# Antibody variants against an anti-sigma factor antagonist

The target was an anti-sigma factor antagonist from Streptosporangiales.

Target sequence, whose residues carry no prefix: MPSLTFSSQHLPGVTVIAVAGTIDTTTAHLLDDYIRRTCHHGDHIVLDLSEVPYMRGSALHVLLQTHLATQRDGAALHLASLQPGPARLLRVTEVEGMLNVHQGVEQAIRAALQAARPSPVGGPVS

Starting Fv, with heavy (H:) and light (L:) chains each numbered sequentially: VH: QVQLVQSGAEVKKPGASVKVSCKGSGYTFTQYLIHWVRQAPGQRLEWIGEIIPFVSDAKYNQKFKGRVTLTVDISASTAYMELSSLRSEDTAVYYCARQLIKGNIGFDIWGQGTLVTVSS VL: DVVMTQSPLSLPVTPGEPASISCRSSQSLLGWFGGIYLNWYLQKPGQSPQLLIYGLSNRASGVPDRFSGSGSGTDFTLKISRVEAEDVGVYYCMQSRYSPFTFGQGTKVEIK

Folding the sequences together gives this model.
């Protein structure tokens, strides 16, 4: 029986969370709870989804709400290493265009670390 | 043309409800939040709430919680705001506005506004 | 709620001259990593608001470069380097860091 499990690593201004298992109506709250407990206030978040073979629509709720909350804190949510099934779910629902999706975890971490650098007075451009 | 088109003006009595529609066209409706904002005569703009169309998650200004309901019909690319237990101080122009979910951009397209008049 | 205070509330201008509008927030709008959640809108007479500036200093699409925004975590300024007749209307600052989102009182800009 796949369970949903997590591990994390904290980098300067970035929390990386590795997720393993299925994200569905019975497990989506576990992902939400873990993110809330683990991420430092204002951190960029990288979700390593390389060990997530299946996602259902309930995962989209958590991902979109997390994205918006993170963005309002001045940071961003990054998704990395989607498997074919989850990638198709995001693509056919067009949610892929709403989120920051990267091919690999290293690329997502690099993007998050670059965005975590303090910006000058005056908000970000593009 | 990217636009938000709202339903027409309404006149209501105190205690009634009103439902304002906001139809989006020319863009992918589910890629944007819909916000609702009102402006009473001679007053500042006041944020009512927001909704994420794809998942139908709404958040409200606490001032209106319990009286306002935000909904969407994705197939019609239309958002709705329903305000109940109307009072004379609810007389205002009600606007919908969109905000890109991906990106830190303000409310870039606004509807034309809907005048709601509450009088006995 | 975050209180947004604009000054002046009325700003008569002469075309070709610069104009400046101040906005102050009761709480810092600075995000953890330096982004500032302040937007400026213009409501021309009889129209819906239109976005001018987002994220403190980013001009929205189609907004002329005579408009610029600047500031700190609590003190913000919108500048118009050379006012044109089409710039008349009410200018609002809005904060988008804390729910509920809140607007300033507005600054009415009009030709004197």
């Amino acid at each position: 029986m796949p369970s949903l499990t997590f591990s994390s690593q904290h980098l300067p201004g970035v929390t990386v969370i590795a997720v393993a298992g299925t994200i569905d109506t019975t497990t989506a709250h576990l992902l939400d709870d873990y993110i809330r407990r683990t991420c430092h206030h204002g951190d960029h978040i990288v979700l390593d989804l390389s060990e997530v073979p299946y996602m259902r629509g309930s995962a989209l709720h958590v991902l979109l709400q997390t994205h918006l909350a993170t963005q309002r804190d001045g940071a961003a949510l990054h998704l990395a290493s989607l498997q074919p099934g989850p990638a198709r779910l995001l693509r056919v629902t067009e949610v892929e265009g709403m989120l920051n999706v990267h091919q690999g975890v290293e690329q997502a971490i690099r993007a998050a670390l670059q965005a975590a650098r303090p910006s000058p007075v005056g908000g970000p451009v593009s | 043309q990217v636009q938000l088109v709202q339903s027409g003006a309404e006149v209501k009595k105190p205690g009634a409800s009103v439902k304002v529609s906001c139809k989006g066209s020319g863009y992918t409706f589910t890629q944007y939040l819909i916000h609702w904002v009102r402006q009473a005569p001679g007053q500042r703009l006041e944020w009512i709430g927001e909704i994420i169309p794809f998942v139908s998650d709404a958040k409200y200004n606490q001032k209106f919680k319990g009286r306002v309901t935000l909904t969407v019909d994705i197939s019609a690319s239309t958002a709705y705001m329903e305000l109940s237990s109307l009072r004379s101080e609810d007389t205002a122009v009600y606007y919908c506005a969109r905000q890109l979910i991906k990106g830190n951009i303000g409310f870039d397209i606004w509807g034309q506004g809907t005048l709601v008049t509450v009088s006995s | 709620d975050v209180v947004m205070t604009q000054s002046p509330l009325s700003l008569p201008v002469t075309p070709g001259e610069p104009a400046s509008i101040s906005c102050r927030s009761s709480q810092s709008l600075l995000g953890w990593f330096g982004g500032i959640y302040l937007n400026w809108y213009l409501q021309k007479p009889g129209q819906s608001p239109q976005l001018l500036i987002y994220g403190l200093s980013n001009r929205a699409s189609g907004v002329p470069d005579r408009f610029s925004g600047s500031g700190s975590g609590t003190d913000f300024t919108l500048k118009i380097s050379r006012v044109e007749a089409e710039d008349v209307g009410v200018y609002y600052c809005m904060q988008s860091r804390y729910s509920p989102f809140t607007f300033g009182q507005g600054t009415k800009v009009e030709i004197k």

All structures and effects on binding were computed rather than measured.

## H:K102P

We begin in CDR-H3, where H:K102P weakened predicted binding. The lysine had rested against the target's M98 and L99 and made a hydrogen bond to the L99 backbone. With proline there, the antibody could not be placed reliably on the target. Proline lacks lysine's reach and restricts the backbone, and either could have unsettled this loop.

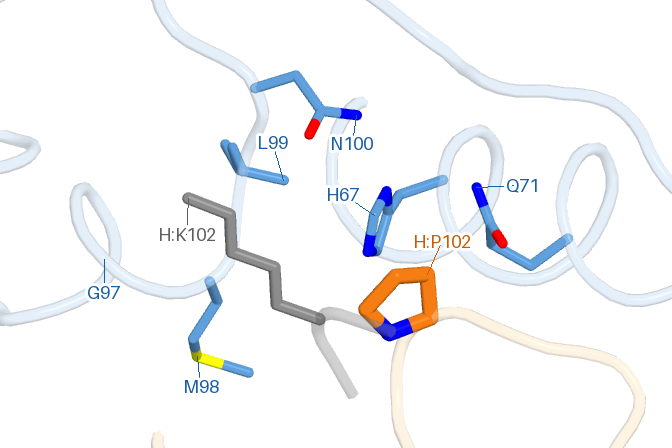
H:K102P near H67, Q71, M98 and L99, with the old side chain in gray, the new one in orange and target residues in blue. These views use one predicted model apiece and draw its polar contacts as dashes; only those that persist from model to model count as bonds in the text.

## H:T30R

In CDR-H1, H:T30R also gave weaker predicted binding than the start. The threonine had only grazed M98, and the arginine variant had no dependable binding geometry. So small a lost contact explains little, though a long, charged side chain may have been hard to accommodate.

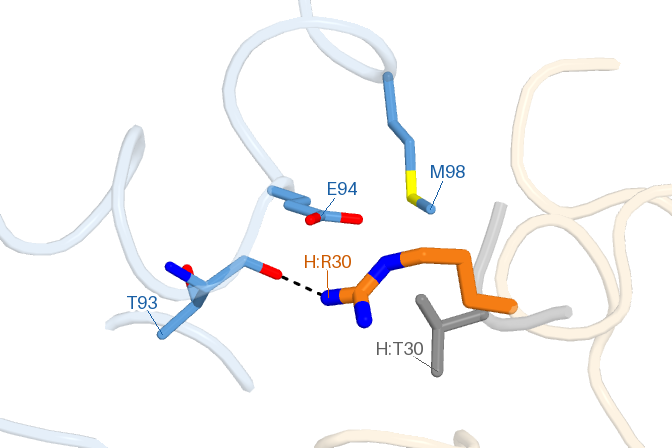
H:T30R beside target residues T93, E94 and M98.

## H:L33S

Predicted binding was weaker with H:L33S, in the same loop. The leucine had sat against L68, a hydrophobic side chain on a target helix, whereas the serine variant's position on the target was uncertain. Serine is short and polar, so it probably could not cover L68 as leucine had.

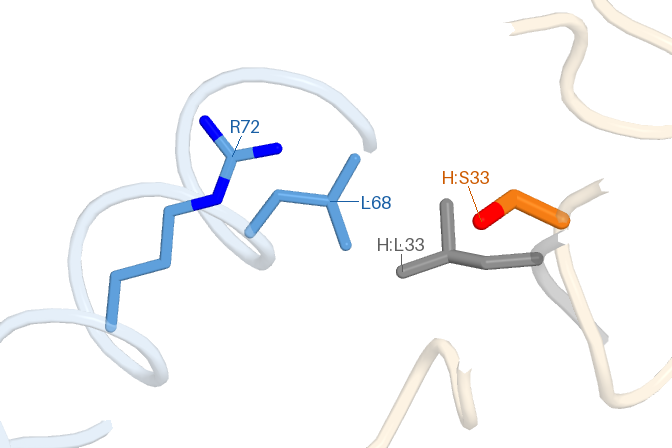
H:L33S with target residues L68 and R72.

## H:N104Y

Back in CDR-H3, H:N104Y was predicted to bind more weakly, and the start remained the running best. The asparagine had just brushed Q71. The tyrosine variant yielded no trustworthy complex, so we can only suspect that the ring was too bulky for this spot.

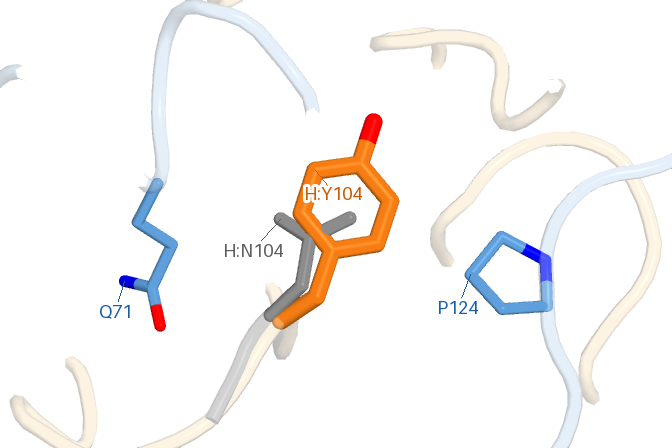
H:N104Y laid onto the earlier design's pose, near target residues Q71 and P124.

## L:W32R

Over in CDR-L1, L:W32R made predicted binding far stronger, and this variant became the running best. The tryptophan had leaned on G42 and shared a backbone hydrogen bond with D73. Arginine instead formed a salt bridge with D43 and a hydrogen bond to the backbone of H41.

Consider what that target loop offered: an acidic side chain and accessible backbone, both natural partners for arginine's charged tip. That match plausibly drove the gain. Elsewhere, H:K59 no longer sat near the like-charged R72, which may also have helped, while L:F33 lost its contact with G42 and L:Y37 its hydrogen bond to Q71.

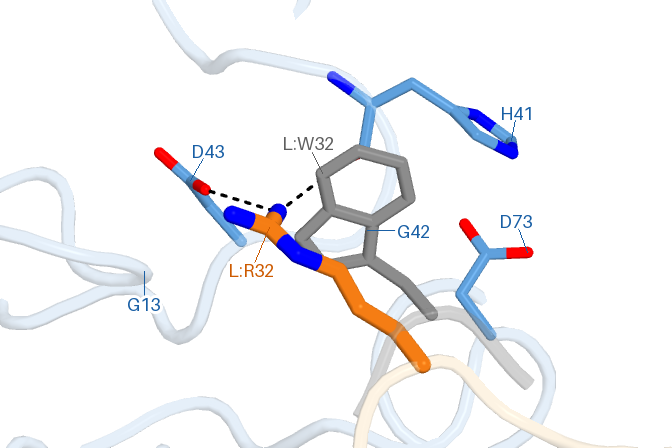
L:W32R among target residues H41, G42, D43 and D73.

## H:F54Y

Adding H:F54Y in CDR-H2 left predicted binding about the same, and the mutation was not kept. Tyrosine touched L60, T93 and V95, just as phenylalanine had, and its hydroxyl apparently added little. New contacts elsewhere, including H:N104 with V125 and L:L56 with G122, brought no net benefit.

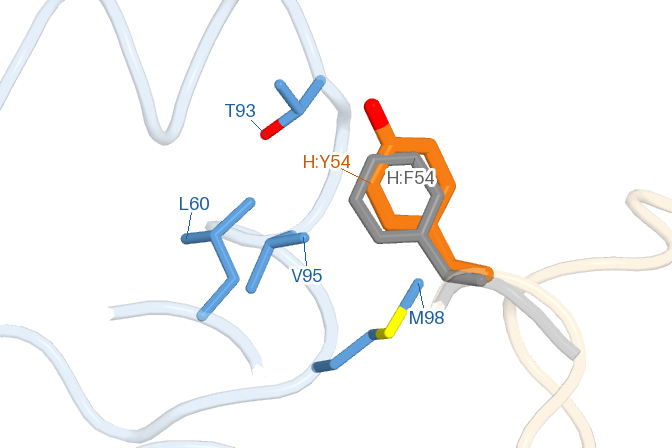
H:F54Y with target residues L60, T93, V95 and M98.

## H:N104Q

The H:N104Q variant had weaker predicted binding than the running best. Where asparagine had scarcely reached Q71, glutamine lay against it and hydrogen-bonded to its backbone, so the contacts do not explain the loss. Recall that tyrosine also fared worse here. Together, the two suggest that this position tolerated extra size poorly.

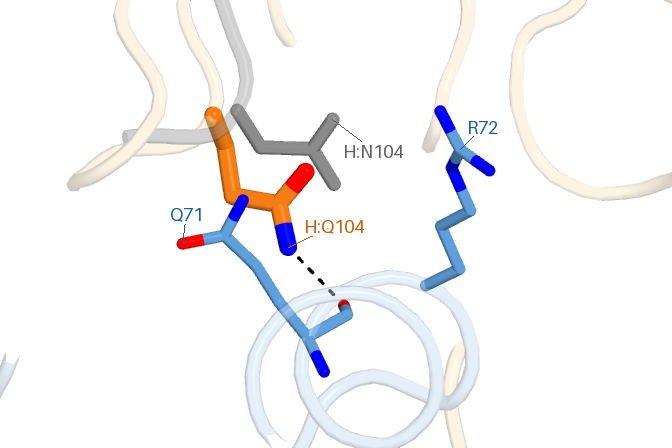
H:N104Q beside target residues Q71 and R72.

## H:D57H

With H:D57H in CDR-H2, predicted binding was essentially unchanged, so the aspartate stayed. It had contacted H61 and Q65 and hydrogen-bonded to Q65. Histidine kept only the contact with Q65, without the bond. That bond may have been worth little, as often happens when water can satisfy the same polar groups.

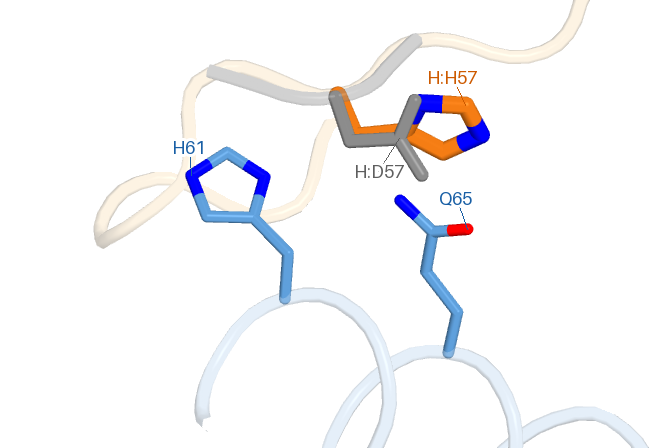
H:D57H with target residues H61 and Q65.

## H:I101V

Shortening a CDR-H3 side chain through H:I101V weakened predicted binding. Both residues used their backbone to hydrogen-bond with H67 and Q71, and both touched M98. Valine has one carbon fewer, however, and may have filled the space less snugly. H:K59 also moved back near R72, a possible source of repulsion, and new contacts of H:Q31 with M98 and L:F33 with A75 did not compensate.

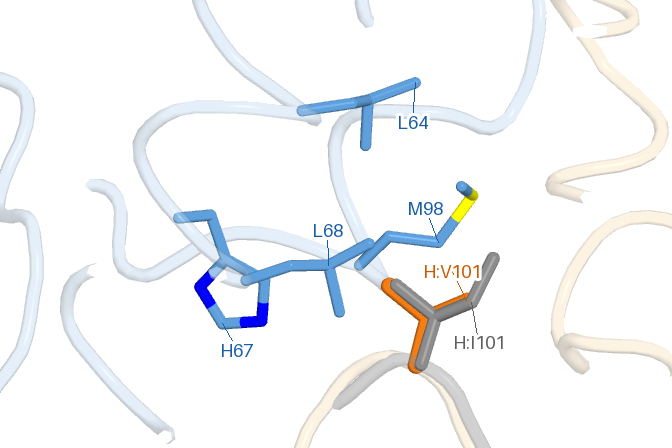
H:I101V among target residues L64, H67, L68 and M98.

## H:V55A

Predicted binding became far weaker with H:V55A in CDR-H2. In the running best, this valine nestled against L60, H61 and L64 on the target helix. Alanine reached only H61. Losing contact with both leucines was the likely cost, even though neighbouring H:F54 picked up L64. Notice how much seemed to hang on just two methyl groups.

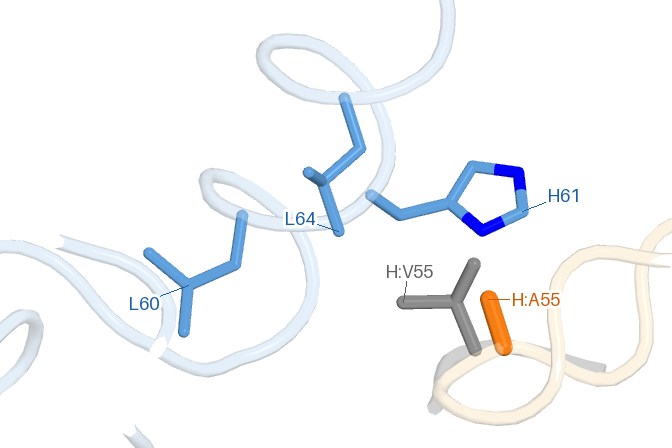
H:V55A beside target residues L60, H61 and L64.

## L:G31T

In CDR-L1, L:G31T produced far stronger predicted binding and joined L:W32R in the running best. Glycine had made no consistent contact, whereas threonine settled against D73 and G74. Its neighbours gained too: L:R32 met G42, and L:Y37 contacted R72 and recovered its hydrogen bond to the Q71 backbone.

A compact, partly polar side chain suits a surface made of an aspartate and a glycine. Threonine probably filled a gap there, and, being less flexible than glycine, it may also have steadied the loop.

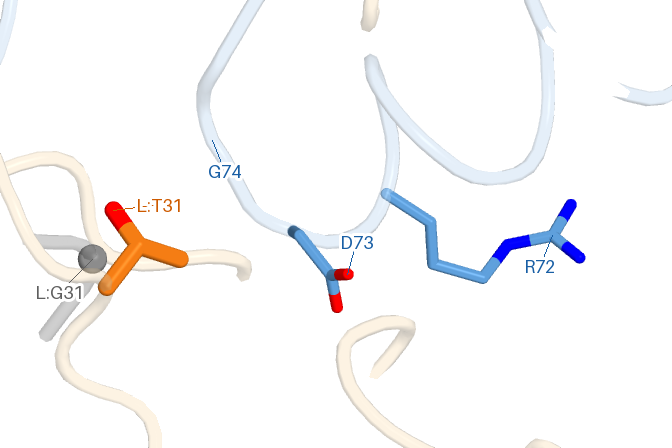
L:G31T with target residues R72, D73 and G74.

## H:F54V

Returning to CDR-H2, we come to H:F54V, which strengthened predicted binding and was carried forward. Phenylalanine had spanned L60, T93 and V95, while valine touched only V95. A hydrogen bond from H:K59 to Q65 disappeared as well.

The contacts alone therefore do not account for the gain. Since tyrosine had earlier made no difference, one reading is that an aromatic ring was unnecessary, and a smaller hydrophobic group sat more comfortably beside V95.

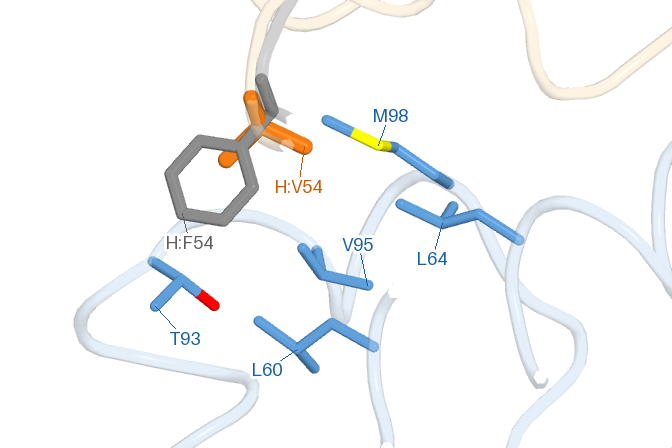
H:F54V among target residues L60, L64, T93 and V95.

## H:G103K

The CDR-H3 mutation H:G103K made no appreciable difference to predicted binding and was left behind. Glycine's backbone had hydrogen-bonded to Q71, while lysine only skimmed Q71, V125 and S126. The backbone of H:K102 gained a bond to Q71, however, and H:K59 regained its bond to Q65, so the changes may have cancelled out.

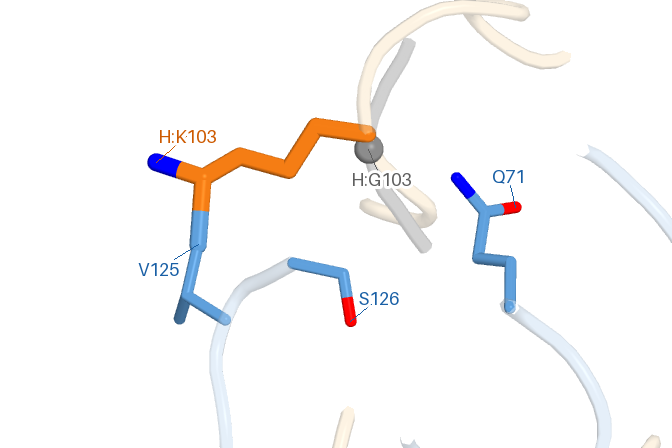
H:G103K near target residues Q71, V125 and S126.

## L:Y37L

Predicted binding held roughly level with L:Y37L in CDR-L1, and the running best kept its tyrosine. That residue had contacted R72 and G74 and hydrogen-bonded to the Q71 backbone. Leucine retained only R72 and added V125. Meanwhile H:N104 took over bonding to the Q71 backbone, and L:I36 and L:L56 met V121, which perhaps offset the losses.

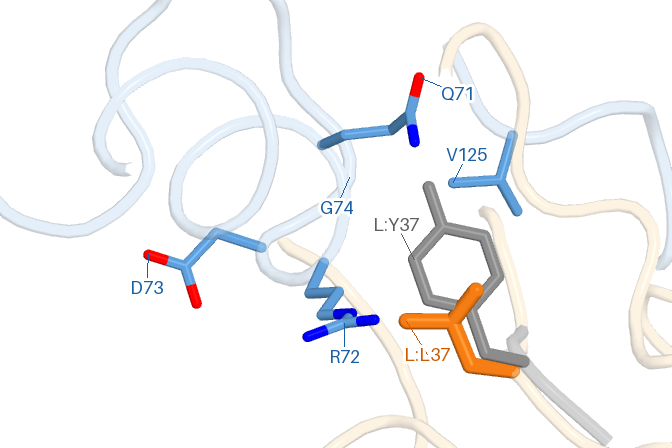
L:Y37L with target residues Q71, R72, G74 and V125.

## H:Q31K

In CDR-H1, H:Q31K was predicted to bind about as well as the running best and was not adopted. Glutamine had hydrogen-bonded to the E94 backbone and rested on M98, whereas lysine made only glancing contact with M98. Elsewhere, H:K59 bonded to Q65, and H:N104 replaced L:Y37 in bonding to the Q71 backbone. The glutamine's contacts appeared to be either minor or readily compensated.

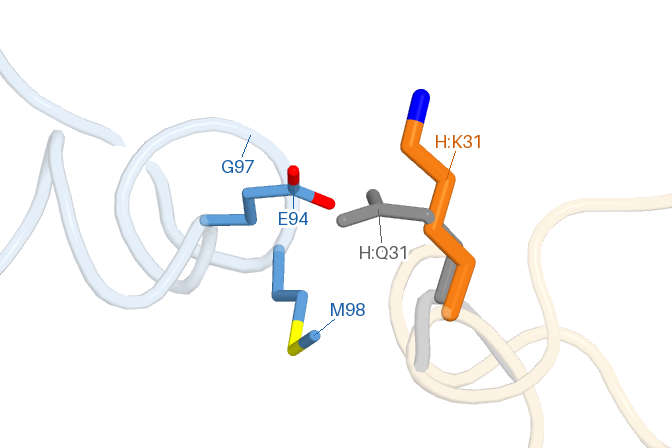
H:Q31K beside target residues E94, G97 and M98.

## L:N58L

The CDR-L2 mutation L:N58L left predicted binding much as it was, so the asparagine remained. Neither side chain made lasting contact with the target, which probably explains the indifference. H:K59 gained a hydrogen bond to Q65 as L:Y37 lost its bond to Q71.

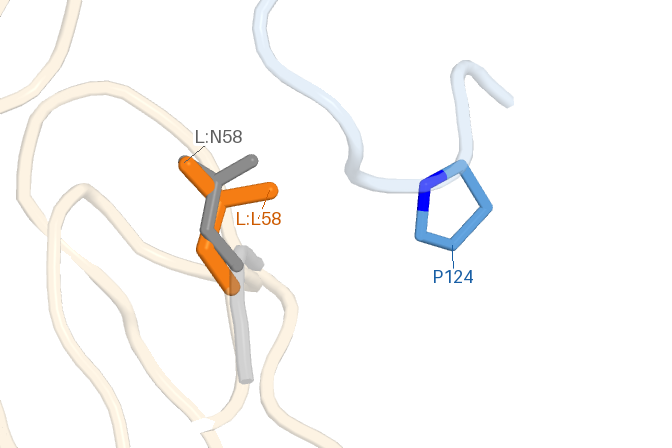
L:N58L shown with target residue P124.

## L:F101Q

With L:F101Q in CDR-L3, predicted binding was neither clearly stronger nor weaker, and the running best stood. Phenylalanine had lain against R72, while glutamine found no steady partner. The ring presumably contributed little, perhaps because H:E50 and L:Y37 also engaged that arginine.

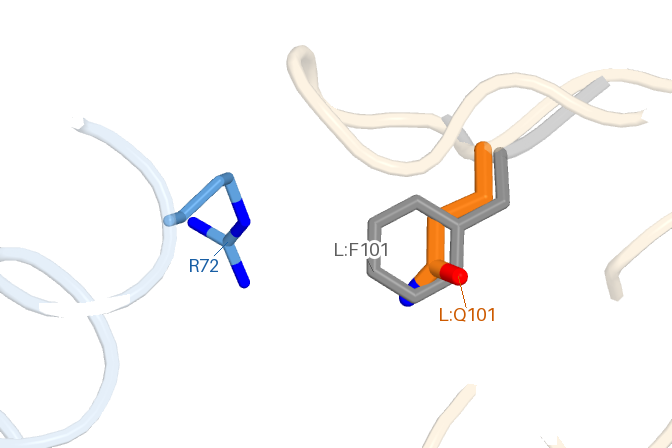
L:F101Q beside target residue R72.

## L:W32R + L:G31T + H:F54V

The best design overall carried L:W32R + L:G31T + H:F54V. Its predicted binding was far stronger than that of the start, and its interface was modelled with confidence.

Its sequence was: VH: QVQLVQSGAEVKKPGASVKVSCKGSGYTFTQYLIHWVRQAPGQRLEWIGEIIPVVSDAKYNQKFKGRVTLTVDISASTAYMELSSLRSEDTAVYYCARQLIKGNIGFDIWGQGTLVTVSS VL: DVVMTQSPLSLPVTPGEPASISCRSSQSLLTRFGGIYLNWYLQKPGQSPQLLIYGLSNRASGVPDRFSGSGSGTDFTLKISRVEAEDVGVYYCMQSRYSPFTFGQGTKVEIK

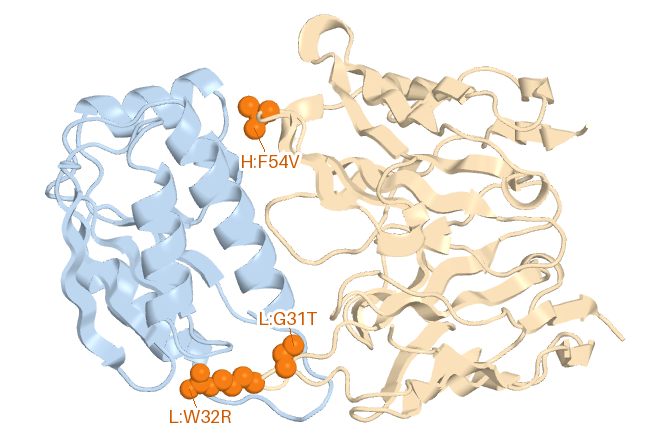
The whole complex, with the target in pale blue, the binder in pale orange and the side chains of L:W32R + L:G31T + H:F54V as orange spheres.

So what did this target want from a binder? On its helical surface, the predictions favored aliphatic side chains: H:V55 against L60, H61 and L64, H:L33 against L68, H:I101 against M98, and a compact H:V54 beside V95. Nearby, they preferred lysine to proline at H:102, where it reached M98 and L99.

Along the target's loops, they favored a positive charge at L:32 to pair with D43, and a small side chain, threonine, at L:31 to meet D73 and G74. Salt bridges from H:E50 to R72 and from L:R97 to D73 appeared in both the starting and final models, although no variant tested them. The substitutions tried at H:31, H:57, H:103, L:37, L:58 and L:101 were tolerated without benefit.

The changes to avoid, according to the predictions, were proline at H:102, arginine at H:30, larger side chains at H:104, and trimming the hydrophobic residues at H:33, H:101 and, above all, H:55.